# Review of a minibinder against a PTS EIIA type-2 domain protein

The starting design was a 63-residue, three-helix minibinder set against a PTS EIIA type-2 domain-containing protein from a Planctomycetota bacterium.

Target sequence: MTWWKHFKPSACNHRLQAESKDHALELIIENMTKAKVLVPELSESANKALLAREELATTGVGRGVAIPHVKLAGLSSVACSIVVLDEPLDWAAVDGDPVDIVITILRPDSFTDDFDPDQHIKMMQWVAGLAREGDFCSFARRVDKKSTLVDLLKEHAHV

Starting binder sequence: MSKLDPYFKALFFALYDDDELDDDTIVEILLKANGVPPTEENRKALYKMVKEWKEEFNRRKKQ

In silico complex, binder last:
Amino acid sequence: MTWWKHFKPSACNHRLQAESKDHALELIIENMTKAKVLVPELSESANKALLAREELATTGVGRGVAIPHVKLAGLSSVACSIVVLDEPLDWAAVDGDPVDIVITILRPDSFTDDFDPDQHIKMMQWVAGLAREGDFCSFARRVDKKSTLVDLLKEHAHV
Amino acid sequence: MSKLDPYFKALFFALYDDDELDDDTIVEILLKANGVPPTEENRKALYKMVKEWKEEFNRRKKQ
């Protein structure tokens, strides 16, 4: 299992300052674009899709974690980011707690050479498991650089 | 009908991506994510709930 490899350090942030959920999502997409895990032509549609998804139901799964995720037309492989917010934000999460860990997942909307929907189910199971791991969440909040944050994902590859 | 933790429903809505997963796959994801044994009884109970939750989610999309 190598799902952690989708999280490039340059697309992640161990300390993001944002004023709201919507602002955090905009900054996350902007950074993923600058990191070249998301092409600029898809940035606006990615942001719109994430905002629309939050309107349907919160992606705040509890314990301070949100997992914004969407299918995105034009994407050929999964694009991922993990971000730790400097200040927890209201996300209307399922347990009522504010969110400070945001794991963003953009997936292709169909099978590609680099994407298999059946395999993606296992990735989503892994990410949901991370959100429930107290050790992972505790250590993620304390890291001081983005490469350490990705190393932490690698250490929890089998959750 | 067993009343599974309300957290299952909220977690379903937080994680559901509505158009390529069959009910059996969704049920397995929810059981594993919550550490619930994948017994036939637990699958049947959750399968019925997932059908109801999918209908509710789809109603939200159409509003």

Helix 1 of the binder made most of the contacts, lying across the target's Arg53, Thr59, Val61, His69, Val94 and Arg132. In the following loop, Asp17 and Glu20 formed salt bridges with the target's Arg107 and Lys71, respectively. The binder's Leu21, Thr25 and Ile29 met the target helix bearing Ile121 and Gln125, while Phe57, Arg60 and Lys61 of helix 3 gathered around the target's Leu56. All structures and outcomes here were computed predictions, judged at the interface, and none was measured.

Trial 1. With glutamine in place of Asn34, computed binding went down. The asparagine, in helix 2, had only grazed the target's Arg132. The variant could not be placed reliably on the target, so no contact explained the loss.

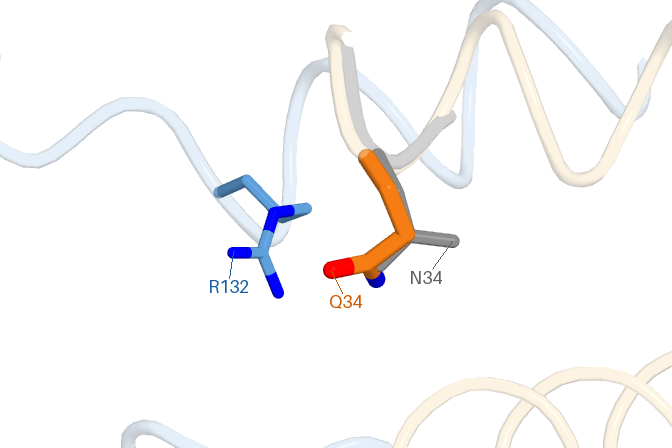
Glutamine in place of Asn34 near target Arg132, overlaid on the earlier design's pose, with the old side chain gray, the new one orange and the target blue. Throughout, dashed lines are the polar contacts of just the one model drawn; the text follows the consensus of the predictions, so the two can differ.

Trial 2. Glycine in place of Arg60 came out behind in the prediction. This helix 3 arginine had packed against the target's Leu56 and hydrogen-bonded to its backbone. The variant's placement was uncertain, but glycine has no side chain to do either job and may also have loosened the helix.

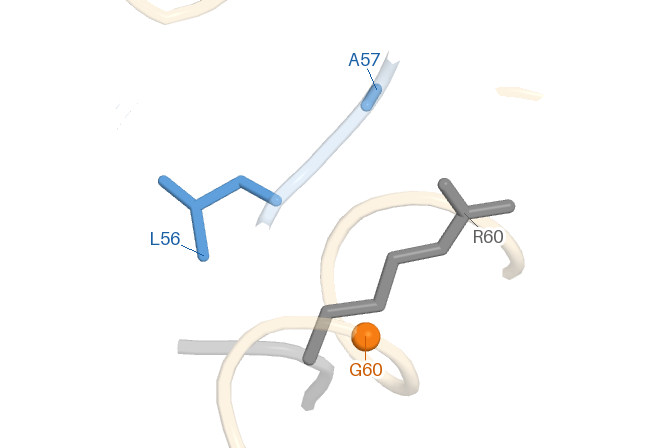
Glycine in place of Arg60, beside target Leu56 and Ala57.

Trial 3. With methionine in place of Asn34, the modelled interface improved, and this became the working design. Methionine made no lasting target contact, so the benefit was probably indirect. The binder shifted: its Asp5 paired with target Arg132, Pro6 reached target Val94, and Tyr7 replaced Leu11 in packing against target Val61. Binder Ala14 lost its contacts with target Arg53 and Thr59.

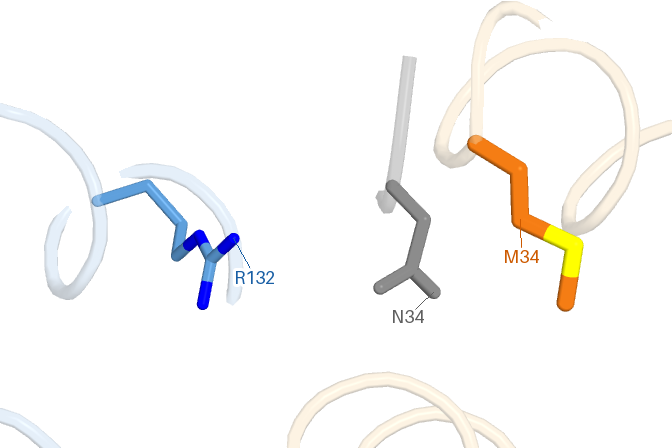
Methionine in place of Asn34, near target Arg132.

Trial 4. Glycine in place of Ala10, phenylalanine in place of Ile29 and lysine in place of Gly35 together sent computed binding sharply up, and all three were carried forward. In helix 2, Ile29 had packed only against target Gln125, whereas the broader ring also covered Met124 and Ala128, plausibly burying more nonpolar surface. Gly10 retained only a trace of alanine's packing on target Val61 and Val94, and loop position 35 stayed clear of the target. The binder shifted again, bringing its Tyr7 against target Gly62 and Asp95 and its Leu11 back to target Val61. This trial alone could not apportion the gain.

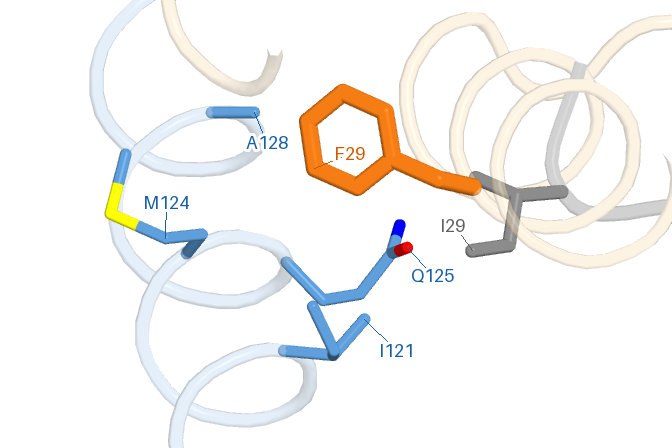
Phenylalanine in place of Ile29, with target Ile121, Met124, Gln125 and Ala128.

Trial 5. Glutamate in place of Asn58 scored far below the working design. Neither side chain at this helix 3 position held a target contact. Helix 1 rearranged, with Tyr7 leaving target Gly62 and Asp95 for Val94, but the contacts did not show why so distant a mutation mattered.

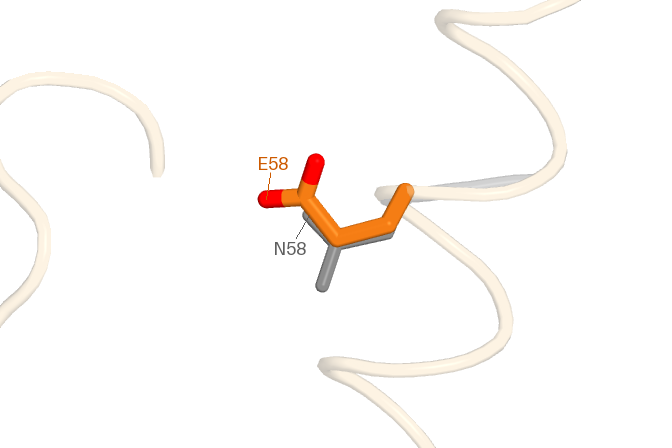
Glutamate in place of Asn58, with no target residue close enough to draw.

Trial 6. With valine in place of Phe12, the binder was much less likely to bind, by the model. Neither residue engaged the target, yet neighbouring Pro6 lost target Val94, and Tyr7 lost target Gly62 and Arg132. The ring may have supported helix 1 from within the binder, a role that a smaller, beta-branched residue would fill poorly.

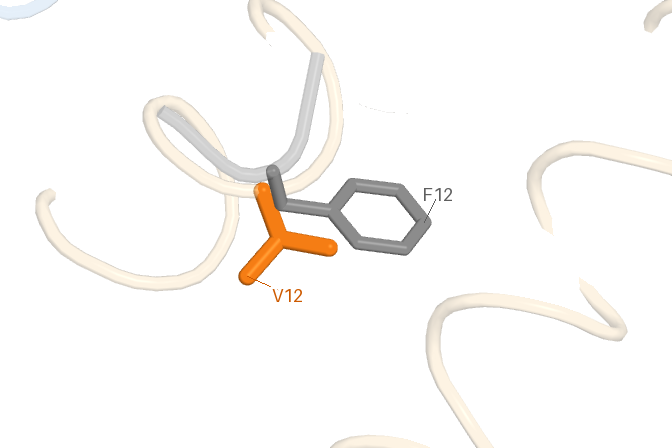
Valine in place of Phe12, with no target residue within drawing range.

Trial 7. Lysine in place of Met34 made the modelled interface deteriorate markedly. In the working design, methionine had come to pack against the target's Arg132, and lysine lost that contact. Charge repulsion may have contributed, although the earlier asparagine and glutamine results suggested a broader preference for a nonpolar side chain here.

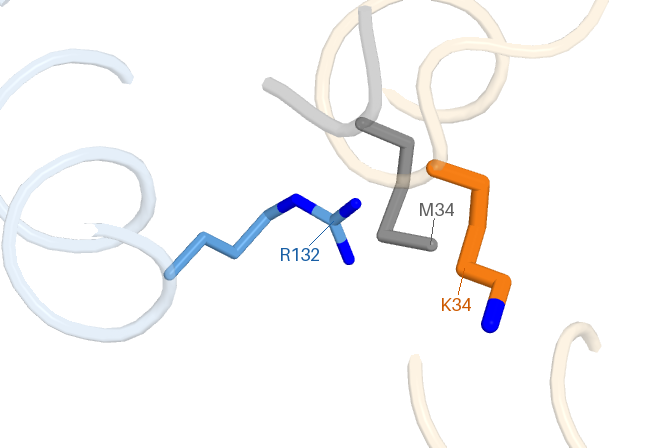
Lysine in place of Met34, near target Arg132.

Trial 8. Glutamine in place of Leu11 drove computed binding steeply down. From helix 1, leucine had packed against the target's Val61, Ala128 and Arg132, while glutamine only brushed the last two. A polar amide was probably a poor match for a patch of small hydrophobic residues and the arginine's hydrocarbon stem.

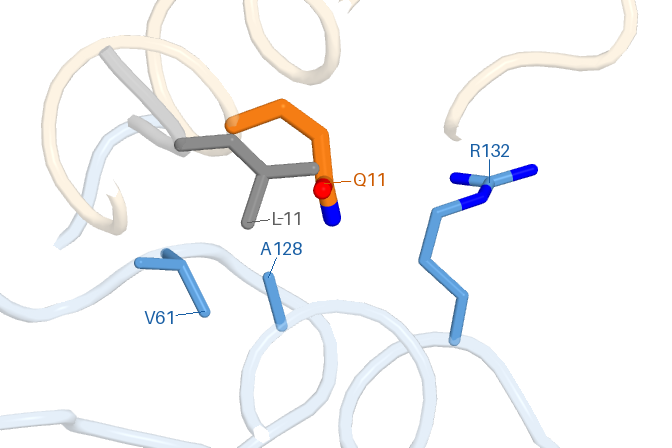
Glutamine in place of Leu11, among target Val61, Ala128 and Arg132.

Trial 9. Tyrosine in place of Phe13, histidine in place of Asp18 and leucine in place of Ala33 came out far behind in the prediction. Tyr13 kept its backbone hydrogen bond to target Arg53 and its packing on Ala57, but lost Thr58. His18 gave up the loop aspartate's salt bridge to target Lys71. Leu33 gained packing on target Ala128 as the binder's Phe29 lost it, perhaps through crowding. No single mutation could be blamed.

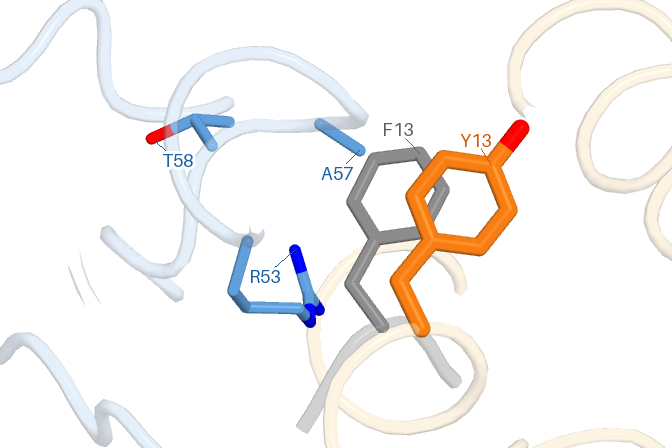
Tyrosine in place of Phe13, with target Arg53, Ala57 and Thr58.

Trial 10. A variant with phenylalanine in place of Tyr7, valine in place of Phe12 and phenylalanine in place of Trp53 scored well below the working design. Phe7 lost target Asp95, kept Gly62 and Arg132, and added Val61, Arg63 and Ala131. Val12 remained out of contact, and the binder's Phe53 just grazed target Ala57. Since Val12 had been very costly alone, this said little about the other two mutations.

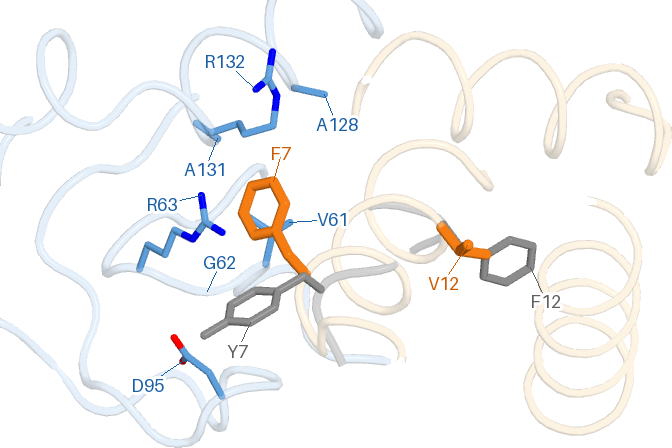
Phenylalanine in place of Tyr7 and valine in place of Phe12, with target Val61, Gly62, Arg63, Asp95, Ala128, Ala131 and Arg132.

Trial 11. With histidine in place of Phe13, threonine in place of Ala14 and isoleucine in place of Leu21, computed binding was about level, and the working design was retained. His13 added hydrogen bonds with target His69 and the backbone of Thr58, Thr14 added packing on target Ala128, and Ile21 stayed on target Ile121. These gains may have been offset elsewhere, as the binder's Leu11, Thr25 and Phe29 lost target Val61, Ile121 and Met124, respectively.

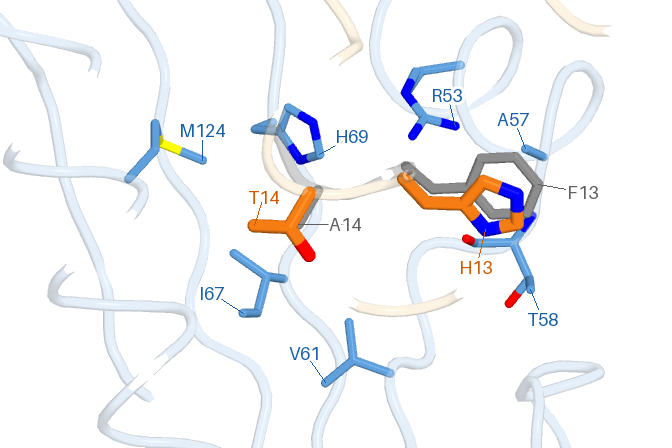
Histidine in place of Phe13 and threonine in place of Ala14, with target Arg53, Ala57, Thr58, Val61, Ile67, His69 and Met124.

Trial 12. Isoleucine in place of Leu21, on its own, left the binder far less likely to bind, by the model. Both isomers packed from the loop onto target Ile121, so the local contact offered no explanation, though binder Pro6 and Tyr7 lost contacts farther away. The accompanying mutations in the previous trial had apparently compensated for this one.

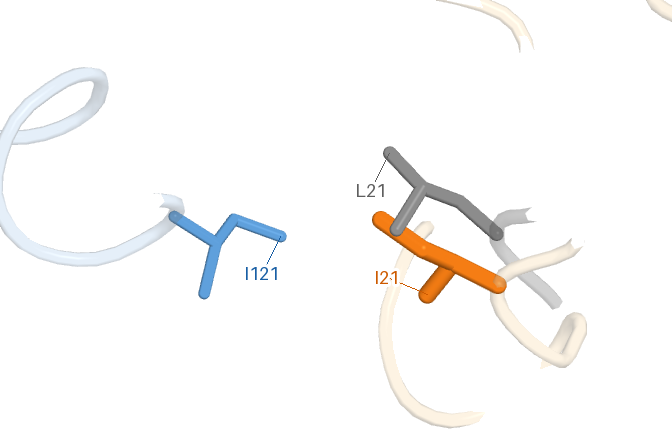
Isoleucine in place of Leu21, against target Ile121.

Trial 13. With valine in place of Glu28, the modelled interface deteriorated badly. Glutamate had made only glancing contact with target Gln125, and valine made no stable contact. That difference seemed too small to explain the outcome, and valine's weaker helix-forming tendency may have unsettled helix 2.

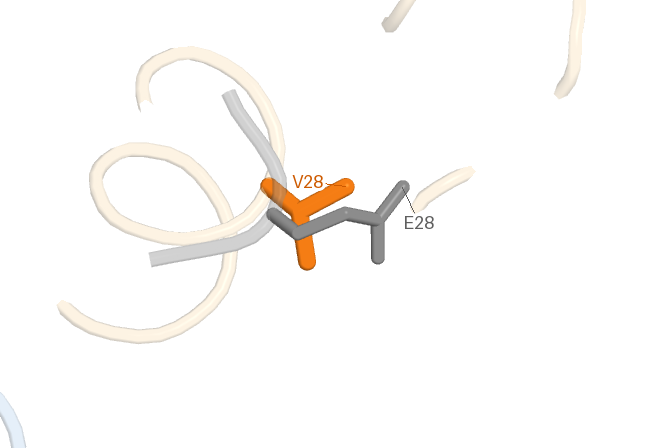
Valine in place of Glu28, with no target residue near enough to show.

Trial 14. Arginine in place of Leu15, alanine in place of Leu21 and serine in place of Ala33 brought computed binding a long way down. Leu15 had packed on target Met124, whereas arginine merely skimmed it, His69 and Ile121. Ala21 no longer reached target Ile121, and position 33 remained marginal. Losing two hydrophobic contacts was a plausible cause, but their effects were not separated.

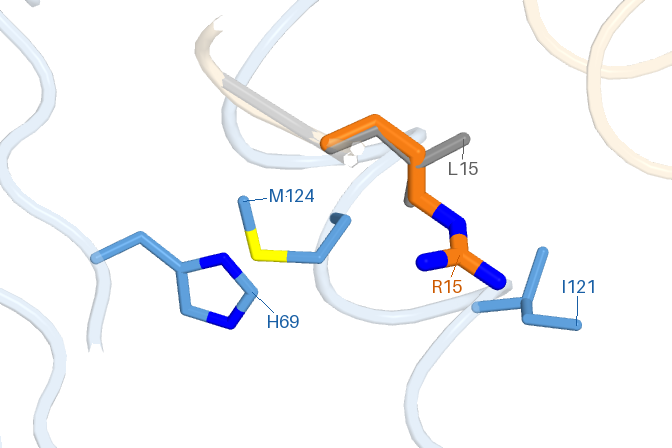
Arginine in place of Leu15, near target His69, Ile121 and Met124.

Trial 15. Isoleucine in place of Phe29, restoring the starting residue, came out behind in the prediction. It kept target Gln125 but lost Met124 and Ala128, and the binder shifted, giving up contacts that its Tyr7 and Leu11 had gained in trial 4. This isolated the ring as one contributor to that earlier gain, without establishing what Gly10 or Lys35 added.

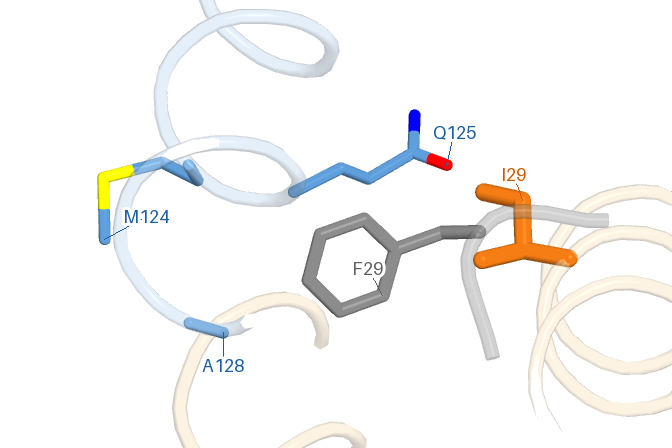
Isoleucine in place of Phe29, with target Met124, Gln125 and Ala128.

Trial 16. Tyrosine in place of Thr25 scored far below the working design. Both residues packed from helix 2 onto target Ile121, so the ring gained no new partner. Its bulk may have disturbed the seating of helix 1, where Pro6, Tyr7 and Leu11 lost target Val94, Gly62 and Ala128, respectively.

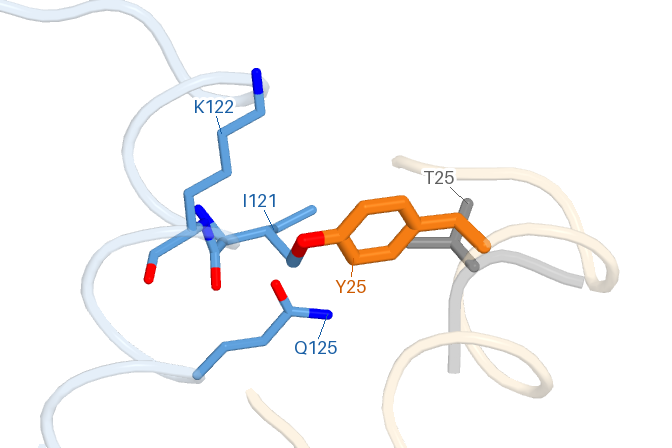
Tyrosine in place of Thr25, beside target Ile121, Lys122 and Gln125.

Trial 17. With arginine in place of Glu20, computed binding went down heavily. The loop glutamate's salt bridge to target Lys71 disappeared, and arginine found no stable partner. A positive charge probably suited this site poorly, with the target's Lys71 and Arg107 both nearby.

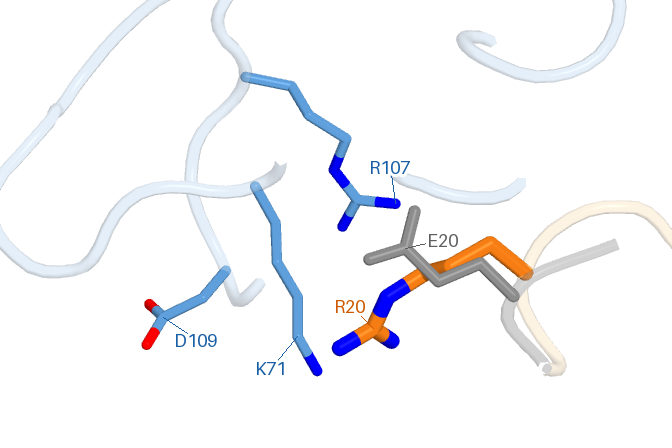
Arginine in place of Glu20 near target Lys71, Arg107 and Asp109, with the old binder overlaid on the new pose.

Trial 18. Phenylalanine in place of Tyr7, tryptophan in place of Phe13 and valine in place of Leu15 made binding much less likely, by the model. Phe7 again traded target Asp95 for Val61, Arg63 and Ala131. Trp13 lost target Thr58, as tyrosine had, while Val15 kept target Met124. The binder's Leu11 and Met34 both lost target Arg132, and its Lys35 came close to that like charge. The responsible mutation could not be identified.

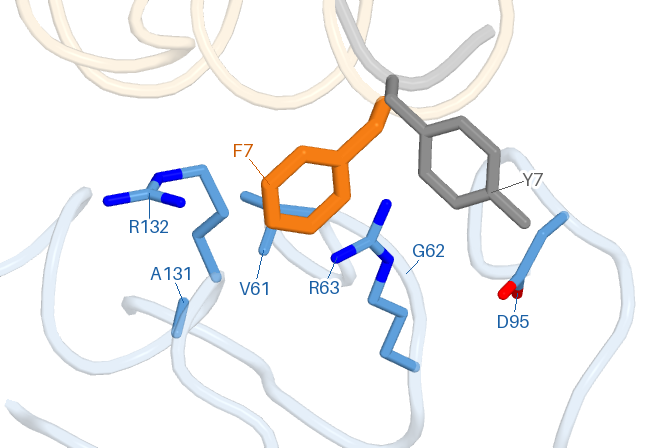
Phenylalanine in place of Tyr7, with target Val61, Gly62, Arg63, Asp95, Ala131 and Arg132.

Trial 19. Leucine in place of Glu20 finished far behind in the prediction. It packed against target Arg107, Pro117 and Ile121 but could not form the salt bridge to Lys71. Together with the arginine result, this suggested that the negative charge was worth more here than added packing.

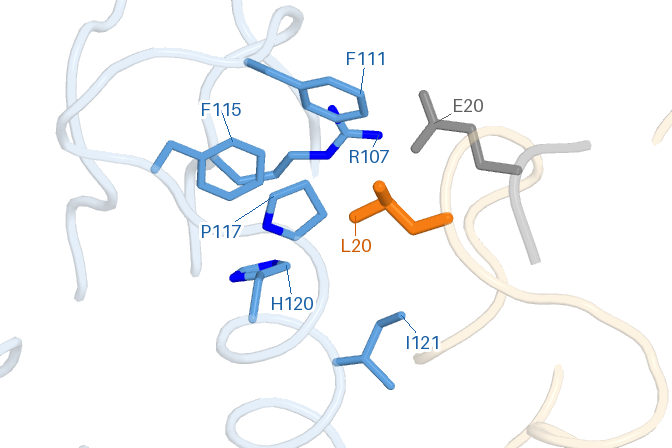
Leucine in place of Glu20 among target Arg107, Phe111, Phe115, Pro117, His120 and Ile121, with the old binder overlaid on the new pose.

The best design overall was the one from trial 4, which differed from the start by Gly10, Phe29, Met34 and Lys35. It scored far above the starting design, with a confidently predicted interface.

Final binder sequence: MSKLDPYFKGLFFALYDDDELDDDTIVEFLLKAMKVPPTEENRKALYKMVKEWKEEFNRRKKQ

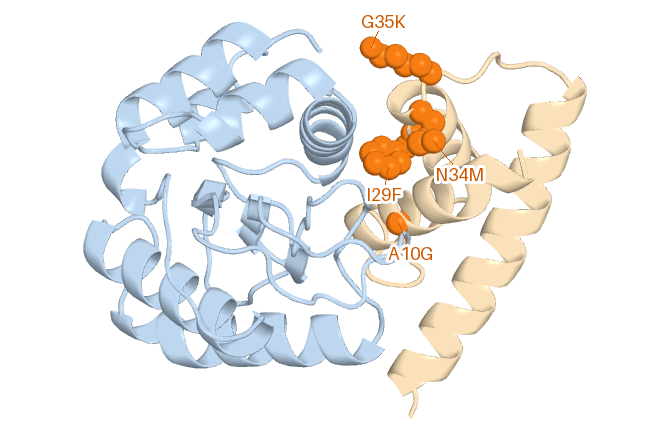
The final complex, with the target pale blue, the binder pale orange and the side chains that differ from the start as orange spheres.

The predictions favored a binder that covered the target's helix from Ile121 to Arg132, and nearby Val61, with hydrophobic side chains. The clearest support was for leucine at binder position 11, phenylalanine at 29 and methionine at 34, with leucine at 21 also preferred. At the target's Lys71 they favored negative charge, supplied by binder Glu20 and Asp18, of which only Glu20 was tested alone. They also favored keeping binder Arg60, which gripped target Leu56. Binder Tyr7, Phe13, Ala14 and Leu15 carried much of the remaining interface, but were changed only in combinations, so their requirements stayed open.

The predictions disfavored the polar or charged residues tried at binder positions 11 and 34, loss of the acid at 20 and a bulky ring at 25. They also penalized the replacements of binder Phe12, Glu28 and Asn58, despite little or no target contact there. Extra contacts alone did not ensure better computed binding, and many of the large losses coincided with the binder's Pro6 and Tyr7 slipping from their places against target Val94 and Gly62.